Antibody design against an AsnC family transcriptional regulator

How can antibody loops grip a surface where acidic and small polar side chains mingle with hydrophobic patches and exposed backbone? Polar groups that lose their water need new partners, and nonpolar ones need a close fit. A site on this AsnC family transcriptional regulator from a Chloroflexota bacterium poses both problems. All structures and binding effects here come from computation, not experiment.

Target: MRGYVLVGTDVGAARGVTKGLERIETEHCKILSVDTVTGQYDVIVQLEAASLDELGRAITEDVATINGVVSTLTCLVVNLS

Starting antibody Fv: VH: QVQLVQSGAEVKKPGSSVKVSCKASGGSLNSGRISWVRQAPGQGLEWMGWISANSGNTNYAQKFQGRVIITADESSNTAYMELNSLKSEDTAVYYCAKELFDFPGLGTFTPTGSFDIWGQGTMVTVSS VL: DIVLTQTPLSLPVSLGDQASISCRSSQSLLNKFGNTLLHWYLQKPGQSPKLLIYKVSNRASGVPDRFSGSGSGTDFTLKISRVEAEDLGVYFCSQGGSSPITTFGAGTKLELK

Backbone model:
């Protein structure tokens, strides 16, 4: 399954969080892209995981634990055709 | 139910180092961050730093930068805190504590910087 | 750096009293997502601290409803509606989101008159 994690950071932390996200090496997911963005959230991560449980582990163990992360919001890719 | 069990009390001389262990049971050390907090006798609580056990990333309080090393071993489910160049002022109970992540709704996770699970504490006495 | 100031430092009570403890932050604890990372702990003699309230008003698991938290911005309050003997000890407020990443108040000792 594929998803986007919207990452909110502390003031001035967006660059460091982006680098931290780019360095993630984990069995829970594959990082597909990391983009610093404008808006309420500061970084968007596209990732792929084998299951919802593995996605949850990636978020709680690898993403939200990065220094400077304040909040995350996960949006799953769905097919509505 | 996650529990944190720490190593036993230690008596150290000034100038030496101490390494305190914190073993998790009933759950993984990897979910969230582990902090170390100390309390001198009759005093308040003082945060020393945290580690993300999965990545090994750390953040230290400025006061301890250069003297504290926090590590984790995923295979033994154990975190460690090493404090170097000990002084008598370092006499304290040292706690490890696990951070609570708040999950208020679908897809949202918030690191809170609060600690819902604490080790029993390790008394470290620094005297000559 | 964020400083948390607790008042009073000592609060003598009789069992059954209502108790109120204040924590004031040197700067606002509200973040851009609307969360306020202000927490309360109880430490009984010889024990580790125990989380009571997180994010101002949320009771931790197993905490009785006689404990309540309130406040916003810089001013926060912990209330105990009817003090029981097991509530005696030292109460700490803490903040969990800014420099230093975690700080604690000096504590308020709740003790019998």
């Amino acid at each position: 399954m594929r998803g986007y994690v919207l990452v909110g950071t502390d003031v001035g932390a967006a660059r460091g969080v982006t680098k931290g996200l780019e360095r993630i090496e984990t069995e829970h997911c594959k990082i597909l892209s990391v983009d610093t963005v404008t808006g309420q959230y500061d970084v968007i991560v596209q990732l792929e995981a084998a299951s919802l449980d593995e996605l949850g582990r990636a978020i709680t163990e690898d993403v939200a634990t990065i220094n400077g992360v304040v909040s995350t919001l996960t949006c799953l890719v769905v097919n509505l055709s | 139910q996650v529990q944190l069990v720490q190593s036993g009390a230690e008596v150290k001389k000034p100038g030496s180092s101490v390494k305190v262990s914190c073993k998790a049971s009933g759950g993984s050390l990897n979910s969230g961050r582990i902090s170390w907090v100390r309390q001198a006798p009759g005093q308040g609580l003082e945060w020393m730093g945290w580690i993300s056990a999965n990545s090994g990333n750390t953040n230290y309080a400025q006061k301890f930068q250069g003297r504290v090393i926090i590590t984790a071993d995923e295979s033994s489910n154990t975190a460690y805190m090493e404090l170097n160049s000990l002084k008598s002022e370092d006499t304290a109970v040292y706690y490890c504590a696990k951070e609570l992540f708040d999950f208020p709704g679908l897809g949202t996770f918030t690191p809170t910087g609060s600690f819902d699970i604490w080790g029993q504490g390790t008394m470290v006495t620094v005297s000559s | 750096d964020i400083v948390l100031t607790q008042t009073p430092l000592s609060l003598p009570v009789s069992l059954g009293d209502q108790a109120s403890i204040s924590c004031r932050s040197s700067q606002s604890l509200l973040n851009k997502f609307g969360n306020t990372l202000l927490h309360w702990y109880l430490q009984k003699p010889g024990q580790s601290p125990k989380l009571l309230i997180y994010k101002v008003s949320n009771r931790a698991s197993g905490v009785p409803d006689r404990f309540s938290g309130s406040g916003s911005g810089t001013d926060f309050t912990l209330k105990i509606s009817r003090v029981e003997a097991e509530d005696l000890g030292v109460y700490f407020c803490s903040q969990g989101g800014s420099s230093p990443i975690t700080t604690f108040g000096a504590g308020t000792k709740l003790e019998l008159k």

Antibody residues are marked HC (heavy chain) or LC (light chain) and numbered sequentially along each chain; unmarked residues are the target's. Each step modifies the parent, the best design so far, and is judged against it.

1. What do HC S31E and HC S52Y do, when the first serine grazes E61 and the second hydrogen-bonds to T65? Predicted affinity decreases sharply. No reliable complex emerges, so the cause is uncertain, but glutamate may repel E61 and tyrosine may crowd T65.

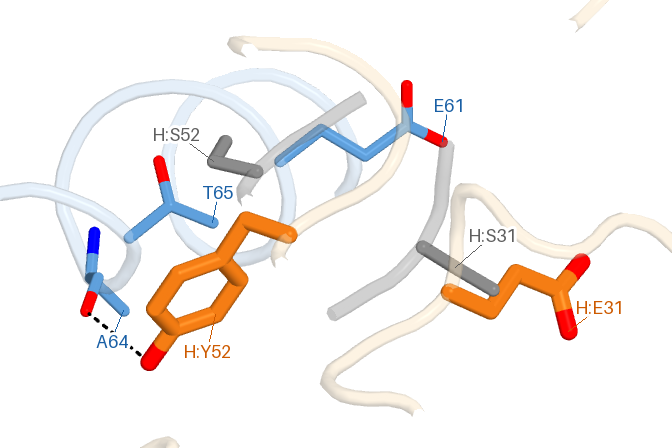
HC S52Y and HC S31E near E61, A64 and T65, with old side chains gray, new ones orange and target residues blue. Here and below, any dashes link polar atoms that lie close in one sampled model; the description keeps to bonds found in a majority of the models.

2. HC R33 rests against T65, the hydrogen-bond partner of HC S52. How do HC R33I and HC S52Q fare? The result is a large decrease in predicted affinity, with no dependable binding geometry. Either substitution could disturb the fit around T65.

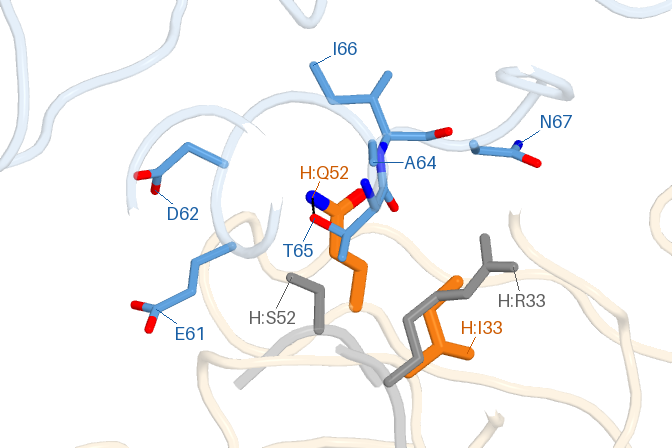
HC S52Q and HC R33I near D62, T65 and N67.

3. HC F101 contacts A64 and T65, HC G107 pairs with the T74 backbone, and LC F33 lies against G8, Q40, Y41, V70 and S71. What follows from HC F101W, HC G107Y and LC F33W? Predicted affinity decreases steeply. The antibody cannot be placed with confidence; the combined bulk may be too much.

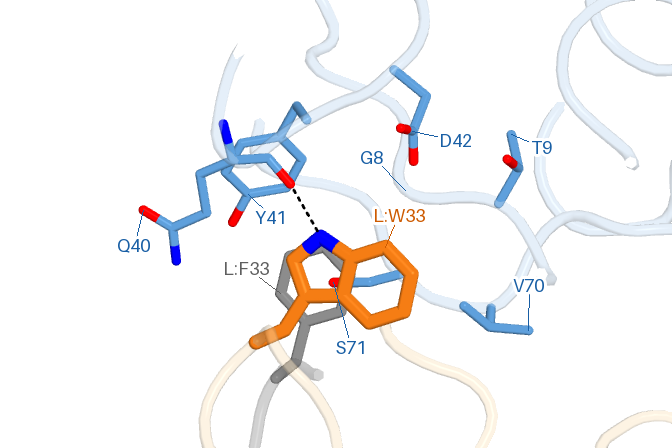
LC F33W near G8, Q40, Y41 and V70.

4. HC N57 has no lasting contact, HC F109 touches I59 and T60 while pairing with the T72 backbone, and HC T110 brushes V70 and S71. What about HC N57E, HC F109V and HC T110E? Predicted affinity increases greatly, making this the parent. HC E57 meets N67 and bonds to its backbone, while HC E110 settles against S71. HC V109 gives up T60 but keeps I59 and adds hydrogen bonding to T72. Valine's preference for extended backbone may suit this strand pairing, though the three contributions cannot be separated.

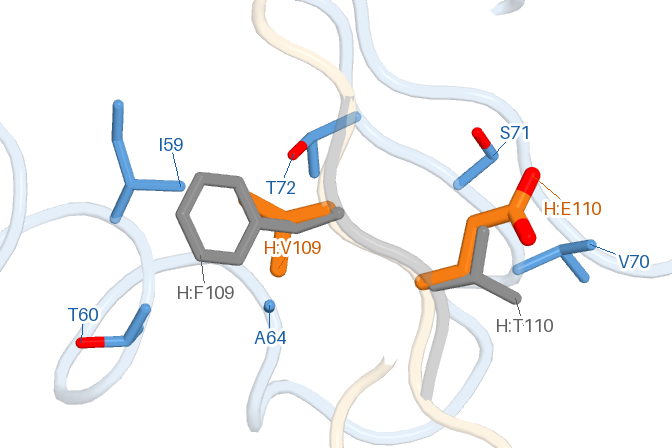
HC F109V and HC T110E near I59, S71 and T72.

5. HC S31 skims T60 and E61, and LC F33 fills its patch between G8, Y41 and V70. Where do HC S31T and LC F33L lead? Predicted affinity decreases. HC T31 leans on E61, but LC L33 retains only Q40, suggesting that leucine cannot cover the ring's footprint.

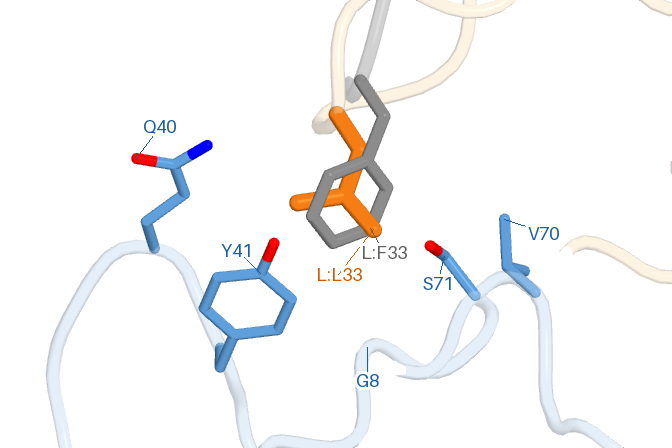
LC F33L near G8, Q40, Y41 and V70.

6. HC R33 touches T65, HC F101 now spans T60, A64 and T65, and HC P111 touches A64. What comes of HC R33D, HC F101A and HC P111V? A large decrease in predicted affinity follows. HC D33 stays on T65 and HC V111 adds V69 and backbone pairing with V70, but HC A101 loses its hold, and contacts with E61, S71 and T72 are lost. Lost packing and an acid near an acidic helix probably outweigh the gains.

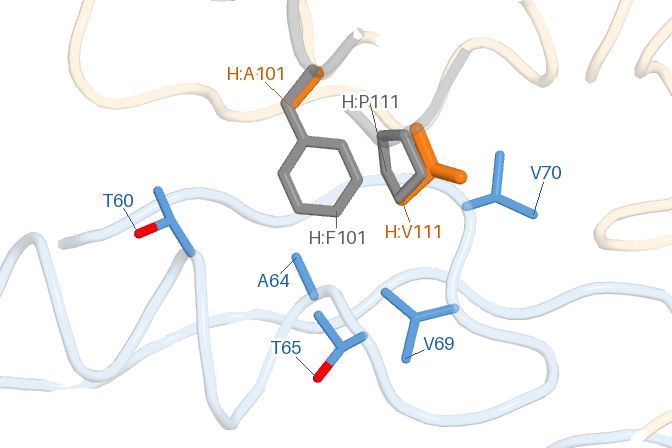
HC P111V and HC F101A near T60, A64 and V70.

7. With HC N30 against E61 and HC S52 bonded to T65, what is the effect of HC N30R and HC S52K? Predicted affinity decreases. HC R30 forms a salt bridge with E61, and HC K52 bonds to T65 and the D62 backbone, yet HC E57 loses N67. The longer side chains may displace the neighboring loop.

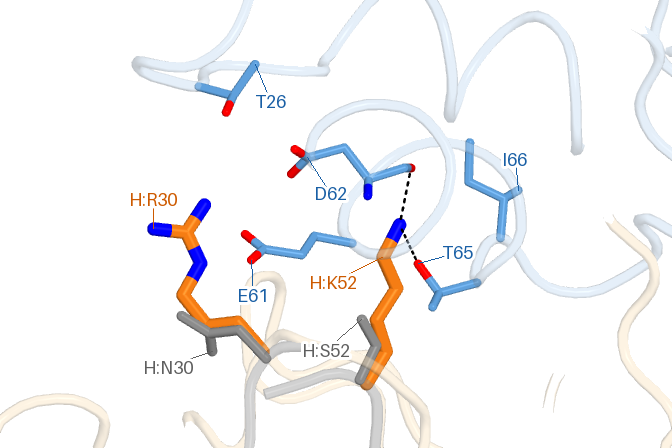
HC S52K and HC N30R near E61, D62 and T65.

8. HC F101 covers T60, A64 and T65, whereas LC P100 makes no sustained contact. How does the parent respond to HC F101L and LC P100S? Predicted affinity increases, and both are carried forward. HC L101 keeps only T60, while LC S100 hydrogen-bonds to N67. New bonds also join HC G32 to the T60 backbone, HC R33 to the I66 backbone and HC N54 to E61. Leucine may let the loops settle closer, although serine could equally explain the gain.

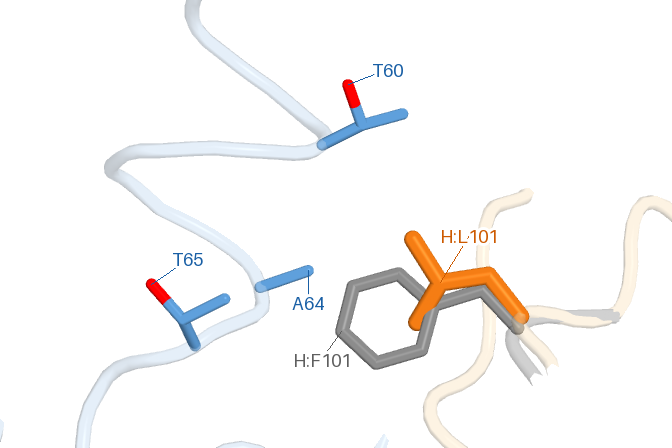
HC F101L near T60, A64 and T65.

9. HC S52 bonds to T65, HC N54 bonds to E61 and D62, and HC F103 touches T60. What happens with HC S52N, HC N54D and HC F103G? Predicted affinity decreases substantially. HC N52 reaches the T65 backbone, but HC D54 puts negative charge beside D62 and HC G103 leaves T60. Repulsion and lost packing are both plausible causes.

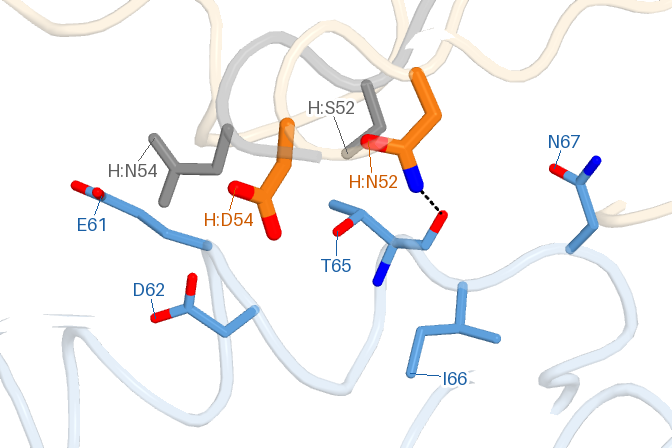
HC S52N and HC N54D near E61, D62 and T65.

10. Given that HC G107 pairs with T74 and LC N31 just reaches V70, what do HC G107A and LC N31D change? They bring a steep decrease in predicted affinity. HC A107 keeps the pairing and adds packing on T74, and LC D31 remains peripheral, so the contacts do not explain the loss. The loop may need glycine's flexibility, or the new charge may be unwelcome.

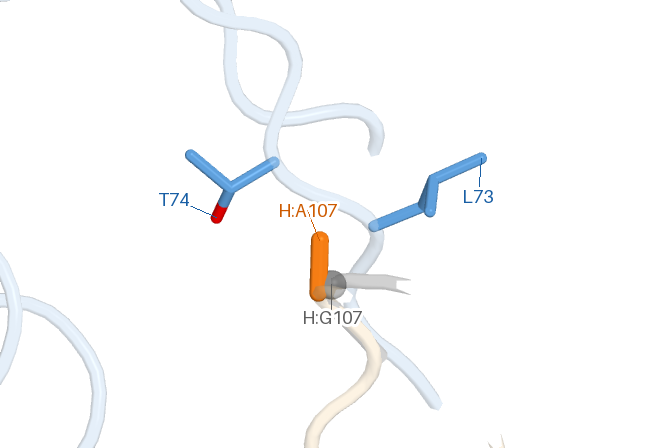
HC G107A near L73 and T74.

11. HC N30 touches E61, HC P104 has no stable partner, and LC K32 forms a salt bridge with D42 while bonding to the T9 and Q40 backbones. What results from HC N30S, HC P104K and LC K32R? Predicted affinity is essentially unchanged, and the parent stays. Each replacement repeats its predecessor's contacts or lack of them, suggesting that either basic side chain can serve D42.

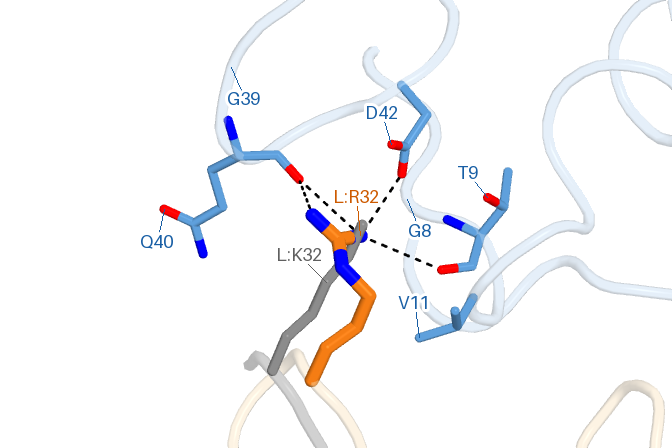
LC K32R near T9, Q40 and D42.

12. HC R33 contacts T65 and bonds to the I66 backbone, HC L101 touches T60, and LC N31 grazes V70. How do HC R33K, HC L101W and LC N31S compare? Predicted affinity decreases greatly. HC K33 keeps T65 but loses I66, LC S31 leaves V70, and although HC W101 adds A64 and T65, the HC G32 and HC S52 hydrogen bonds vanish. Tryptophan may push the loops outward, and lysine may lack arginine's bonding reach.

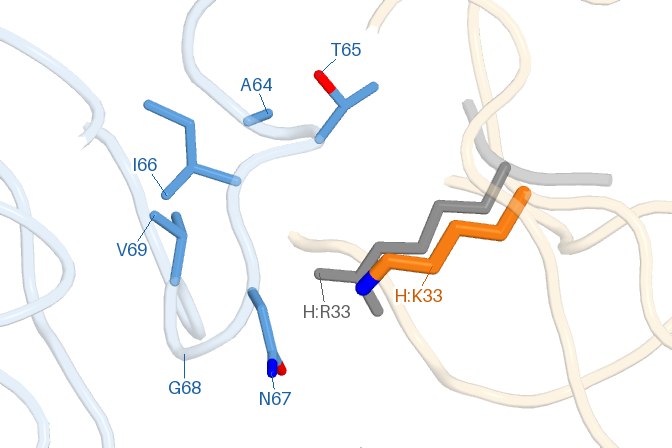
HC R33K near T65, I66 and N67.

13. HC V109 sits against I59 and bonds to T72, while LC S100 bonds to N67. What do HC V109I and LC S100D yield? The decrease in predicted affinity is large, and no trustworthy complex is found. Phenylalanine once fitted at HC 109, so size alone is a poor explanation; isoleucine's shape or aspartate's charge could be responsible.

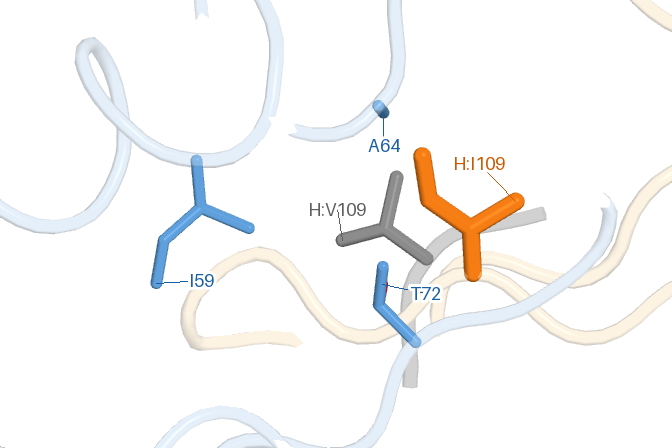
HC V109I near I59, A64 and T72.

14. With HC N30 on E61 and LC F33 in its patch, what follows from HC N30S and LC F33Y? Predicted affinity decreases. HC S30 keeps E61. LC Y33 bonds to D42 and the Q40 backbone but leaves S71, and the bonds from LC K32 to T9 and HC R33 to I66 disappear. Since HC N30S appeared harmless in step 11, suspicion falls on the hydroxyl, which may compete with LC K32.

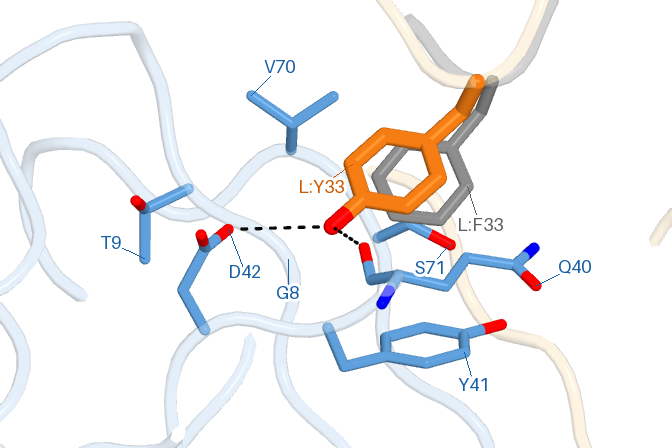
LC F33Y near T9, Q40, D42 and S71.

15. HC R33 engages T65 and I66, and HC G107 pairs with T74. What is the outcome of HC R33L and HC G107E? Predicted affinity decreases heavily. HC E107 keeps the pairing and reaches L73, but HC L33 cannot hydrogen-bond to I66, and HC E57 loses N67. A disrupted polar network or the loss of glycine's flexibility could account for this.

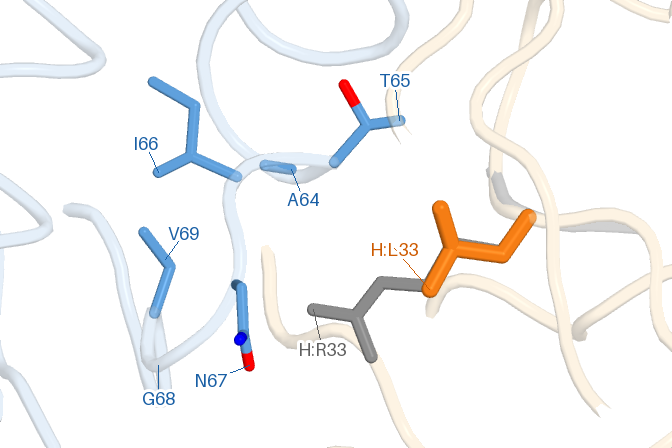
HC R33L near T65, I66 and N67.

16. HC S52 bonds to T65, and LC F33 contacts G8, Q40, Y41, V70 and S71. How does HC S52T combine with LC F33Y? A large decrease in predicted affinity results. HC T52 shifts its bond to the T65 backbone, and HC G32 loses T60. LC Y33 bonds to T9, Q40 and D42 but leaves Y41 and S71. The loss exceeds that in step 14, hinting that even an extra methyl at HC 52 is costly.

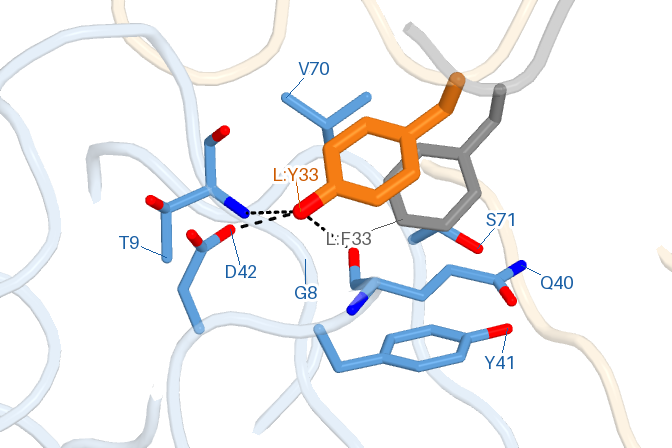
LC F33Y near T9, Q40, Y41 and D42.

17. HC W50 lies against N67, and HC N54 bonds to E61 and D62. What do HC W50R and HC N54S do? Predicted affinity increases, and this becomes the parent. HC R50 only brushes N67, and HC S54 keeps just D62. HC R33 trades I66 for a bond to N67, and HC S52 engages T65 more fully, though HC G32 loses T60. Removing bulk may let these polar groups seat better, but neither substitution is tested alone.

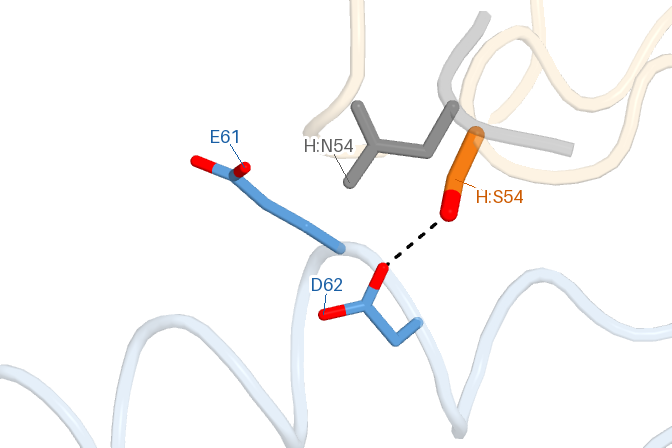
HC N54S near E61 and D62.

The design from step 17 is the best overall, with a confidently modelled interface and much higher predicted affinity than the start. It carries HC W50R, N54S, N57E, F101L, F109V and T110E, plus LC P100S.

Final design: VH: QVQLVQSGAEVKKPGSSVKVSCKASGGSLNSGRISWVRQAPGQGLEWMGRISASSGETNYAQKFQGRVIITADESSNTAYMELNSLKSEDTAVYYCAKELLDFPGLGTVEPTGSFDIWGQGTMVTVSS VL: DIVLTQTPLSLPVSLGDQASISCRSSQSLLNKFGNTLLHWYLQKPGQSPKLLIYKVSNRASGVPDRFSGSGSGTDFTLKISRVEAEDLGVYFCSQGGSSSITTFGAGTKLELK

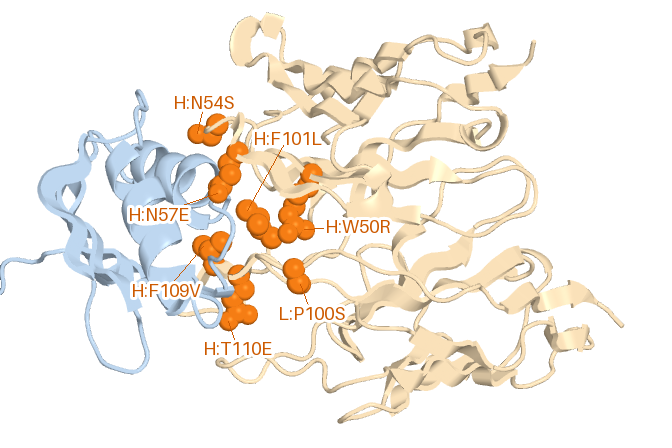
The final complex, with target pale blue, binder pale orange and side chains that differ from the start as orange spheres.

What does this target want? Along its strand, the predictions favor backbone pairing from glycine at HC 107 to T74 and valine at HC 109 to T72, with HC E110 on S71 and HC P111 on V70. Moderate hydrophobic packing suits I59 and T60, supplied by HC V109, HC L101 and HC F103. Around D62, T65 and N67, they favor small hydroxyl side chains at HC 52 and HC 54, arginine at HC 33 and glutamate at HC 57. The light chain needs a basic residue at LC 32 for D42 and phenylalanine at LC 33 for the patch around Y41, while LC S98 and LC S99 bond to G68, V69 and D10.

The predictions argue against acids facing E61 or D62, larger residues at HC 52 or HC 107, tryptophan at HC 101, and replacing HC R33 or LC F33, though these lessons come from combined substitutions. A new contact appears to be of little value when it displaces those its neighbors already make.